Nanobody swaps against a putative bacterial acyl carrier protein

The target was a putative acyl carrier protein from bacteria: MEEKLISIFNTVREGSGLGDLTTINDQMDLRKDIGFDSFNLAELTVHVEEEFGVDIFEDGIVNTVGEIKAKLNS

The starting nanobody, numbered sequentially along its chain: QVQLAETGGGLVQPGGARTLSCAASESIFSFNVIGWYRQAPGKPRELVAEILPGKYLFYGDSLKGRFTISRDNAANTVNLQMNNLAPEDTALYYCNARRFVGGGAESYWGQGTQVTVSS

Folding the sequences together gives this model.
């Protein structure tokens, strides 16, 4: 799961000219730490649904990597 | 060419409420993010609220839960309900819509609608 998330994050970050992440942790904030704006978050949801079959924003706001993982494990 | 039109601005008393509407010339579901921004004179433009298709709402930090963004599918609008308005909310309010296109992104802005909260 985590390796796929890093790959997805790097795909979205590349579109914004950001460098690649090598690691992630559950406390990282999607906006402040991963560097996503709302448009990047919209792109993120497309990739996550394609890979995992889950709409991570179905139930509301998700702010951290840990919250994404919780949606994927539920 | 995508056209965005803001309506609902005007003069309002402190503590009052106002609903702004952003009408789009094509389906609002053709965009990946639609949002409201505001700019007071001499200040930078700031994010008020954004809505993604279906499920995600995001609000700027300064709003303190007083504003609500929503879609009206029948009217093809994105609306901003503003409650408990204060003079600090006086600004030109803009609608923005953005979407993915092959190899990039498109971003569209409306002309803006003025909200003035009397002191």
């Amino acid at each position: 799961m985590e390796e796929k998330l890093i790959s997805i994050f790097n795909t979205v970050r590349e579109g914004s000219g950001l460098g690649d992440l090598t690691t992630i942790n559950d406390q990282m904030d999607l906006r402040k730490d991963i560097g996503f704006d709302s448009f990047n978050l919209a792109e993120l949801t497309v990739h996550v649904e394609e890979e995992f079959g889950v709409d991570i924003f179905e139930d509301g706001i998700v702010n951290t990597v840990g919250e994404i993982k919780a949606k994927l494990n539920s | 060419q995508v056209q965005l039109a803001e309506t609902g601005g005007g003069l309002v008393q402190p503590g009052g409420a106002r609903t702004l509407s952003c009408a789009a010339s094509e389906s609002i579901f053709s965009f990946n993010v639609i949002g409201w921004y505001r700019q007071a004179p001499g200040k930078p433009r700031e994010l008020v609220a954004e809505i993604l298709p279906g499920k995600y709402l995001f609000y700027g930090d300064s709003l303190k839960g007083r504003f609500t963004i929503s879609r009206d599918n029948a009217a093809n609008t994105v609306n901003l309900q503003m409650n408990n308005l204060a003079p600090e909310d006086t600004a030109l309010y803009y609608c923005n819509a953005r979407r993915f296109v092959g190899g990039g992104a498109e971003s569209y802005w409306g002309q803006g609608t003025q909200v003035t909260v009397s002191s």

All structures and effects described here are a model's predictions, plausible but not confirmed by measurement.

The first design combined P53L and F58L in CDR2, and predicted affinity rose. The starting nanobody had no reliable placement on the target, but now its L53 lay against target A42 and V46, and its L58 against target S38 and I61. Leucine suits such small or aliphatic neighbors, though either swap could have driven the gain. This became the baseline.

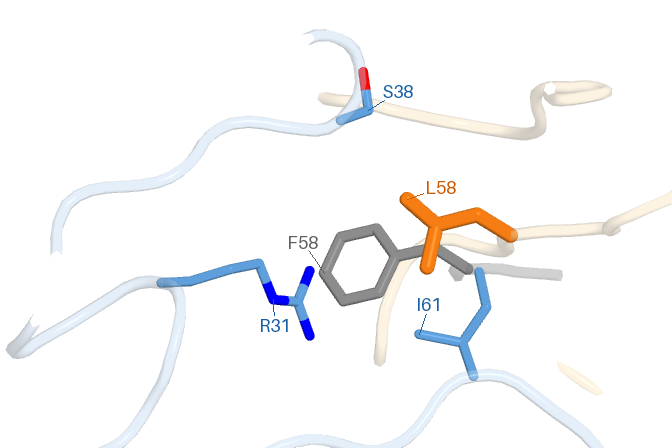
F58L near target R31, S38 and I61, with the old side chain gray, the new one orange and target residues blue. Each close-up shows one of several predicted models, with close polar atoms joined by dashes; a bond that most other predictions lack is treated as absent in the text.

Y56W in CDR2 with F100A in CDR3 was predicted to bind much more weakly. The binder's Y56 had hydrogen-bonded to target D55 and rested against target F57 and I61, while its F100 covered target F39, A42 and E43. With both rings changed, the model could no longer place the nanobody reliably.

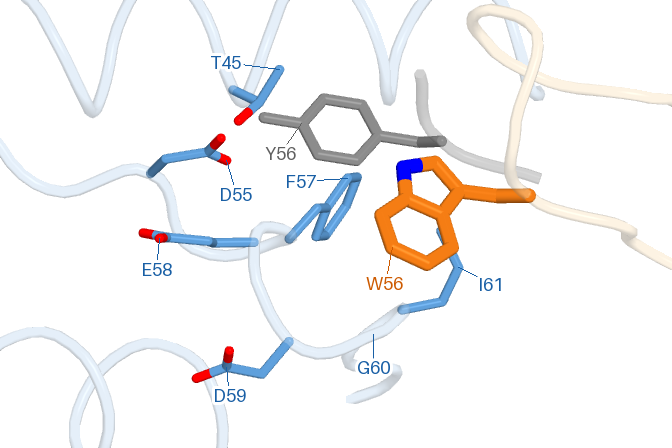
Y56W near target T45, D55, F57 and I61.

With F100S and A105Q in CDR3, the nanobody was predicted to bind more tightly. Serine only grazed target F39, while glutamine kept alanine's contact with that ring. Elsewhere, binder N32 gained contact with target F39, binder V33 reached target S38, and framework D61 formed a salt bridge with target R31, although binder L53 lost target V46. Removing a bulky ring may have let the nanobody settle differently. Both swaps joined the baseline.

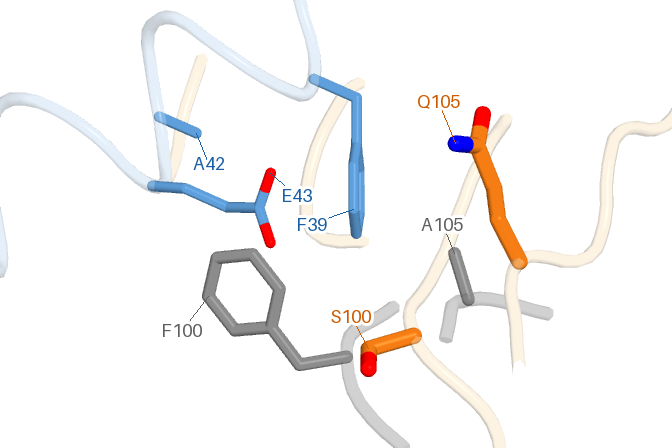
F100S and A105Q near target F39, A42 and E43.

Pairing V33F in CDR1 with L57F in CDR2 made predicted affinity fall sharply, and the binding mode became uncertain. The binder's V33 had sat against target S38 and F39, whereas its L57 only brushed target I61. A ring may not fit the space valine occupied.

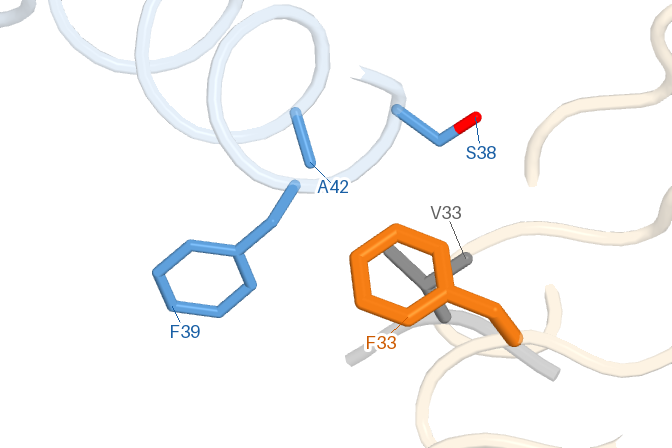
V33F near target S38, F39 and A42.

V33I with L52W in CDR2 was predicted to bind far more weakly. The binder's L52 had nestled against target L41, A42 and I61, and the variant had no dependable placement. Both swaps added bulk at existing contacts, so crowding is plausible at either.

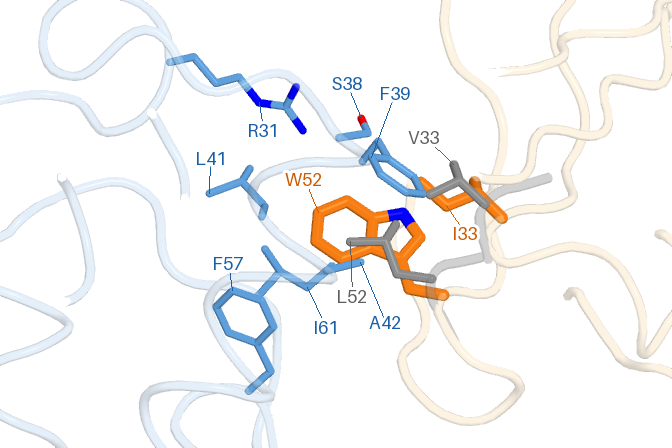
L52W and V33I near target S38, F39, L41, A42 and I61.

For L52F with L57G, predicted affinity dropped steeply, leaving the complex poorly defined. A flat phenylalanine may fit target L41 and A42 less well than leucine did. Glycine could also have loosened CDR2, even though the leucine it replaced hardly reached the target.

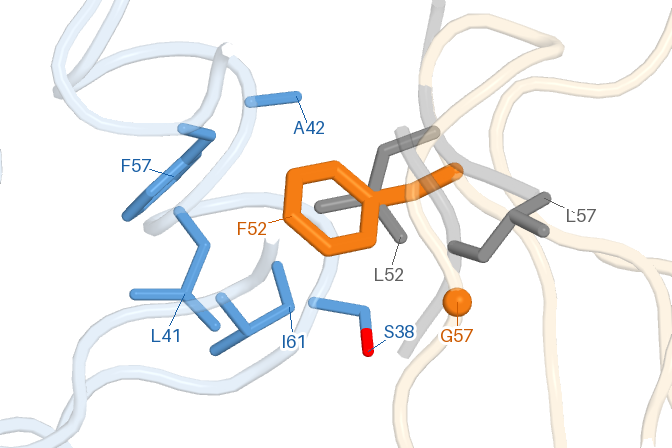
L52F and L57G near target S38, L41, A42 and I61.

E50N in CDR2 and S107D in CDR3 raised predicted affinity. Asparagine kept glutamate's hydrogen bond to target S38 and also fitted closely against that serine, which binder L52 now touched too. A shorter, neutral side chain may sit more comfortably here, next to the target's acidic D37. Binder position 107 made no lasting contact before or after, so its share is unknown. Both swaps were carried into the baseline.

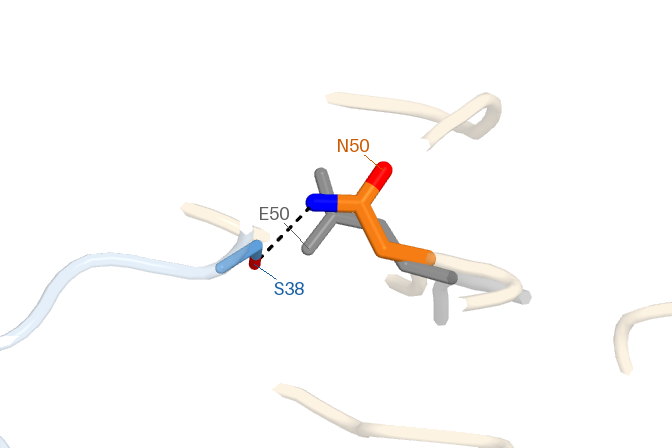
E50N beside target S38.

The design with V33W and Y59L was predicted to bind much more weakly, and no trustworthy arrangement emerged. Tryptophan probably demanded too much room at target S38 and F39. The binder's Y59 had only skimmed target R31, but may have helped support CDR2.

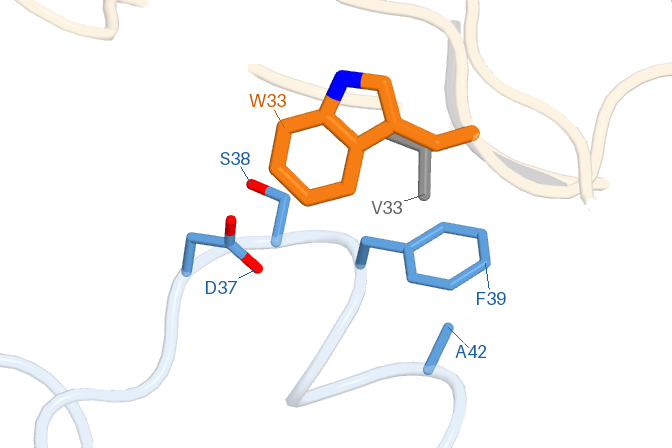
V33W laid onto the baseline pose, near target D37, S38, F39 and A42.

Predicted affinity fell a long way with N32L in CDR1 and Y56G. The binder's N32 had leaned on target F39, and its Y56 had spanned target T45, D55, F57 and I61. Glycine has no side chain to cover that patch, which could explain why the model lost track of the interface.

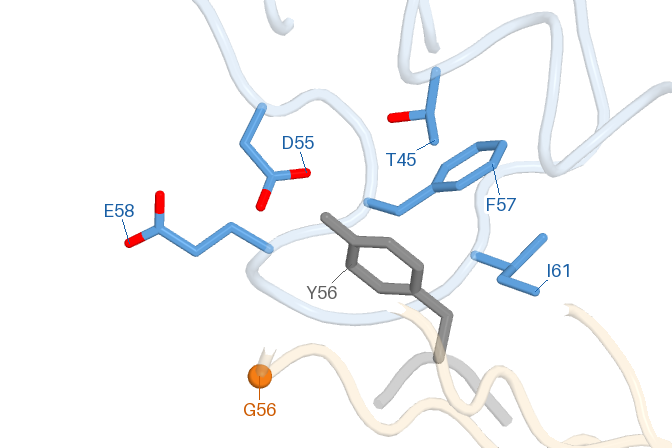
Y56G laid onto the baseline pose, near target T45, D55, F57 and I61.

S100T with Q105F lowered predicted affinity. Threonine grazed target F39 as serine had, and phenylalanine met it as glutamine had. The contacts do not explain the loss, but offering that ring an aromatic partner brought no benefit in this pairing.

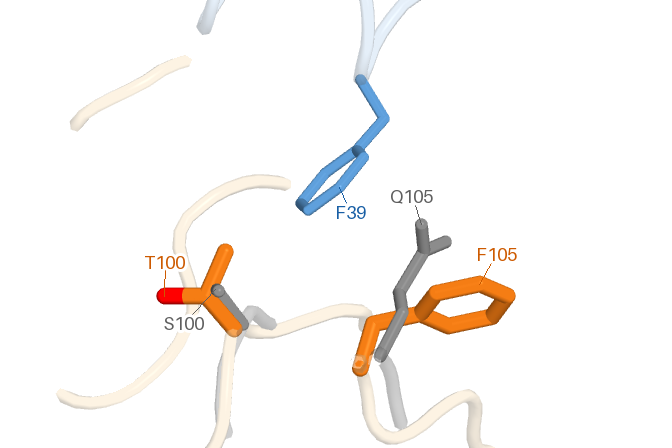
Q105F and S100T around target F39.

V33N together with Q105G was predicted to bind far more weakly. Asparagine still touched target S38 and F39, but glycine gave up glutamine's contact with F39. The ring thus lost one neighbor and had another turn polar, and either change could have been costly.

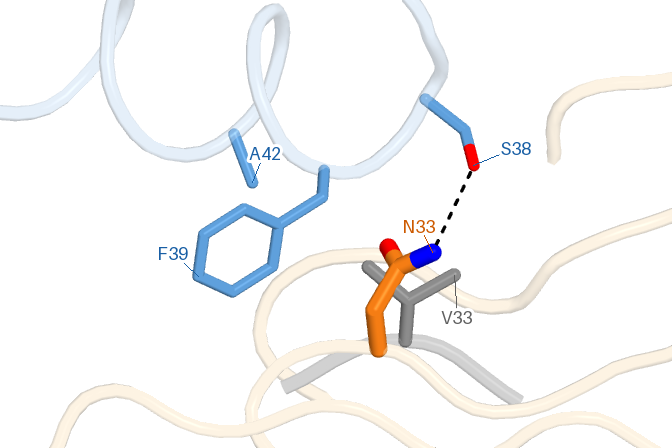
V33N near target S38, F39 and A42.

Combining L57I with L58F brought a large fall in predicted affinity. Isoleucine, like leucine, only brushed target I61. The restored phenylalanine kept its contact with target I61 but traded target S38 for R31 and L41, and binder Y56 lost its hold on target I61. The larger ring may have disturbed the neighboring fit.

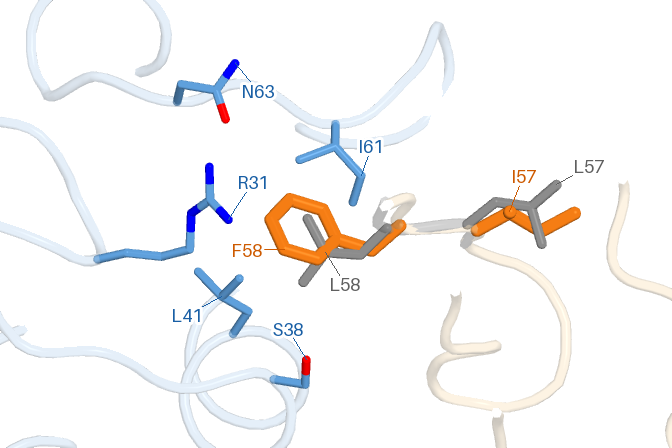
L58F and L57I near target R31, S38, L41 and I61.

K55Y and Y56I, both in CDR2, were predicted to weaken binding greatly, and the nanobody's position became unclear. The binder's K55 had been only marginally in touch with target D55, though its positive charge may have helped near that acid. Isoleucine offered neither tyrosine's broad ring nor a side-chain hydrogen bond.

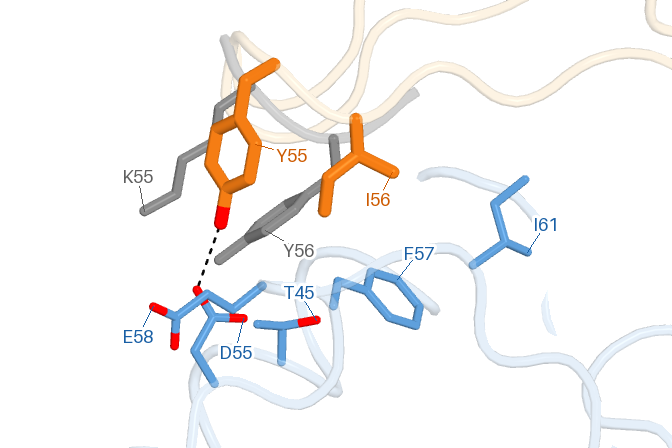
Y56I and K55Y near target T45, D55, F57 and I61.

With N32S and L53I, predicted affinity fell sharply and the model found no convincing complex. Serine may be too short to replace asparagine against target F39. Isoleucine branches closer to the backbone than leucine, which could spoil the fit against the helix at target A42.

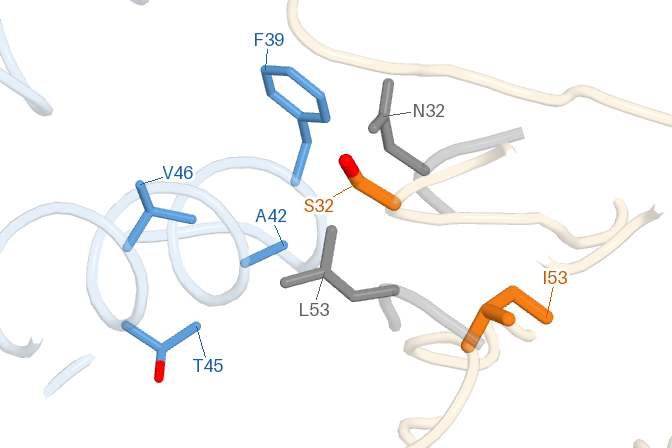
L53I and N32S near target F39, A42, T45 and V46.

The design carrying L58F and S100I was predicted to bind much more weakly. It replaced the leucine lying against target S38 and I61 and enlarged the serine at the edge of target F39. No reliable placement remained, consistent with a poorly fitting ring at binder position 58, though isoleucine may have contributed.

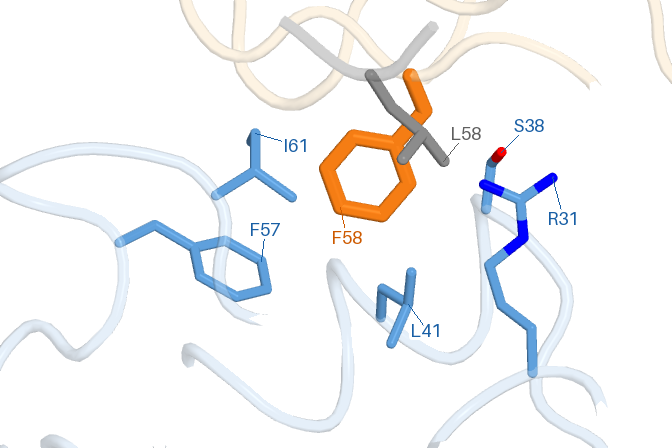
L58F near target R31, S38, L41 and I61.

Y56S with R98D in CDR3 sent predicted affinity far down, with no settled binding mode. The binder's R98 had formed a salt bridge with target D37 and lain against target F39, so aspartate would put like charges together. Serine retained a hydroxyl but lacked tyrosine's reach and surface.

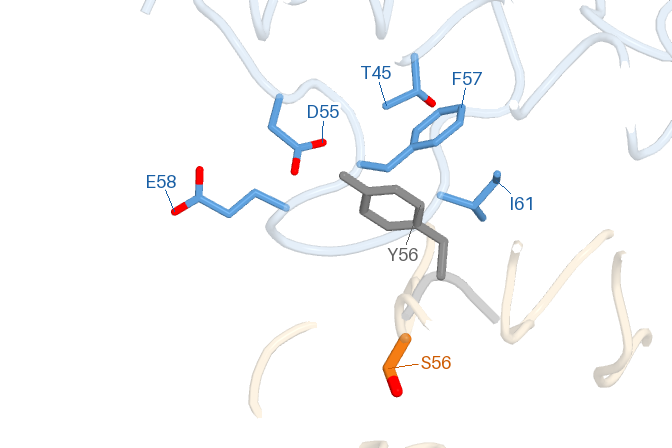
Y56S near target T45, D55, F57 and I61.

For Y56R with L58F, the model predicted much weaker binding and could not settle on an orientation. Arginine could in principle pair with target D55, but may cover the nonpolar target F57 and I61 poorly. Since L58F came along again, arginine's own effect was unresolved.

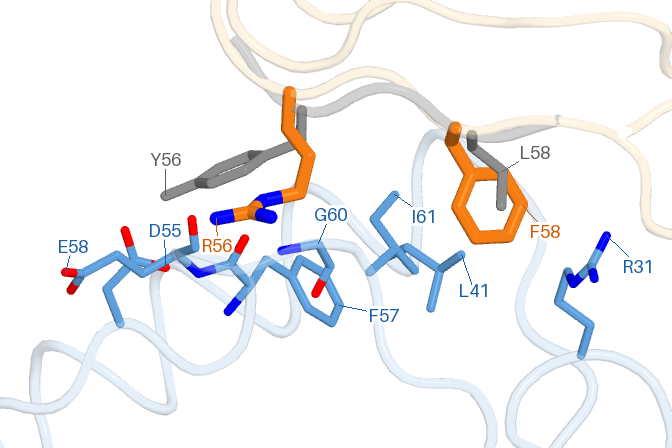
Y56R and L58F laid onto the baseline pose, near target R31, L41, D55, F57 and I61.

L53I paired with L57W was predicted to bind far more weakly, leaving the interface undefined. Isoleucine again replaced the leucine on target A42, while tryptophan added bulk where there had been only a glancing contact with target I61. Either might have distorted CDR2.

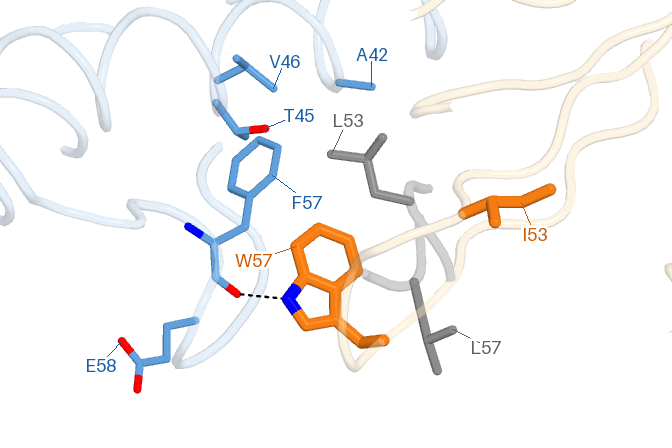
L53I and L57W near target A42, T45, V46 and F57.

N50Y with Y56F caused a steep fall in predicted affinity, and the placement was again unreliable. Tyrosine was probably too large for asparagine's close fit at target S38. Phenylalanine kept the ring at binder position 56 but lacked the hydroxyl that presumably bonded to target D55.

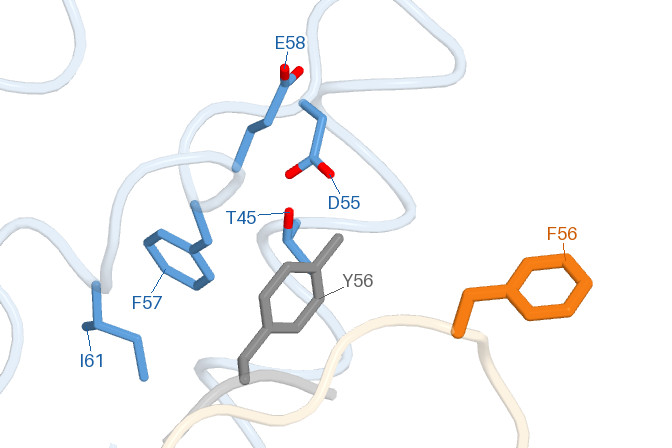
Y56F laid onto the baseline pose, near target T45, D55, F57 and I61.

The best design overall carried E50N, P53L, F58L, F100S, A105Q and S107D. It was predicted to bind far more tightly than the start, with a confidently modelled interface: QVQLAETGGGLVQPGGARTLSCAASESIFSFNVIGWYRQAPGKPRELVANILLGKYLLYGDSLKGRFTISRDNAANTVNLQMNNLAPEDTALYYCNARRSVGGGQEDYWGQGTQVTVSS

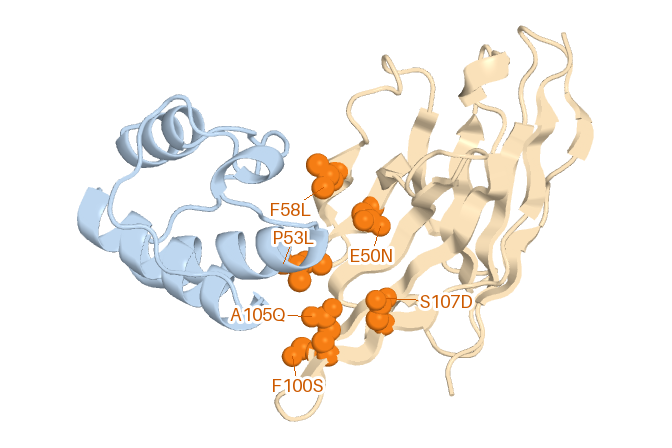
The whole final complex, with the target pale blue, the binder pale orange and side chains that differ from the start as orange spheres.

Because swaps always came in pairs, the preferences at individual positions are inferences. The predictions favor moderate-sized aliphatic side chains on the target's helical surface around S38, L41 and A42 and on nearby I61, supplied by binder V33, L52, L53 and L58. They favor a compact, neutral hydrogen-bonding residue at binder position 50 for target S38. At binder position 56 they favor tyrosine, which both covered target T45, F57 and I61 and hydrogen-bonded to target D55. Every design that replaced it was predicted to bind far more weakly.

Target F39 was best served by binder N32, V33, R98 and Q105, with a small serine at binder position 100. Complementary charges completed the modelled interface, with binder R98 meeting target D37 and binder D61 meeting target R31 and K32. The predictions argue against aromatic bulk at binder positions 33, 50, 52 and 58, against reversing the charge at 98, and against assuming that isoleucine can stand in for leucine or that a lightly contacting residue such as binder L57 is free to change.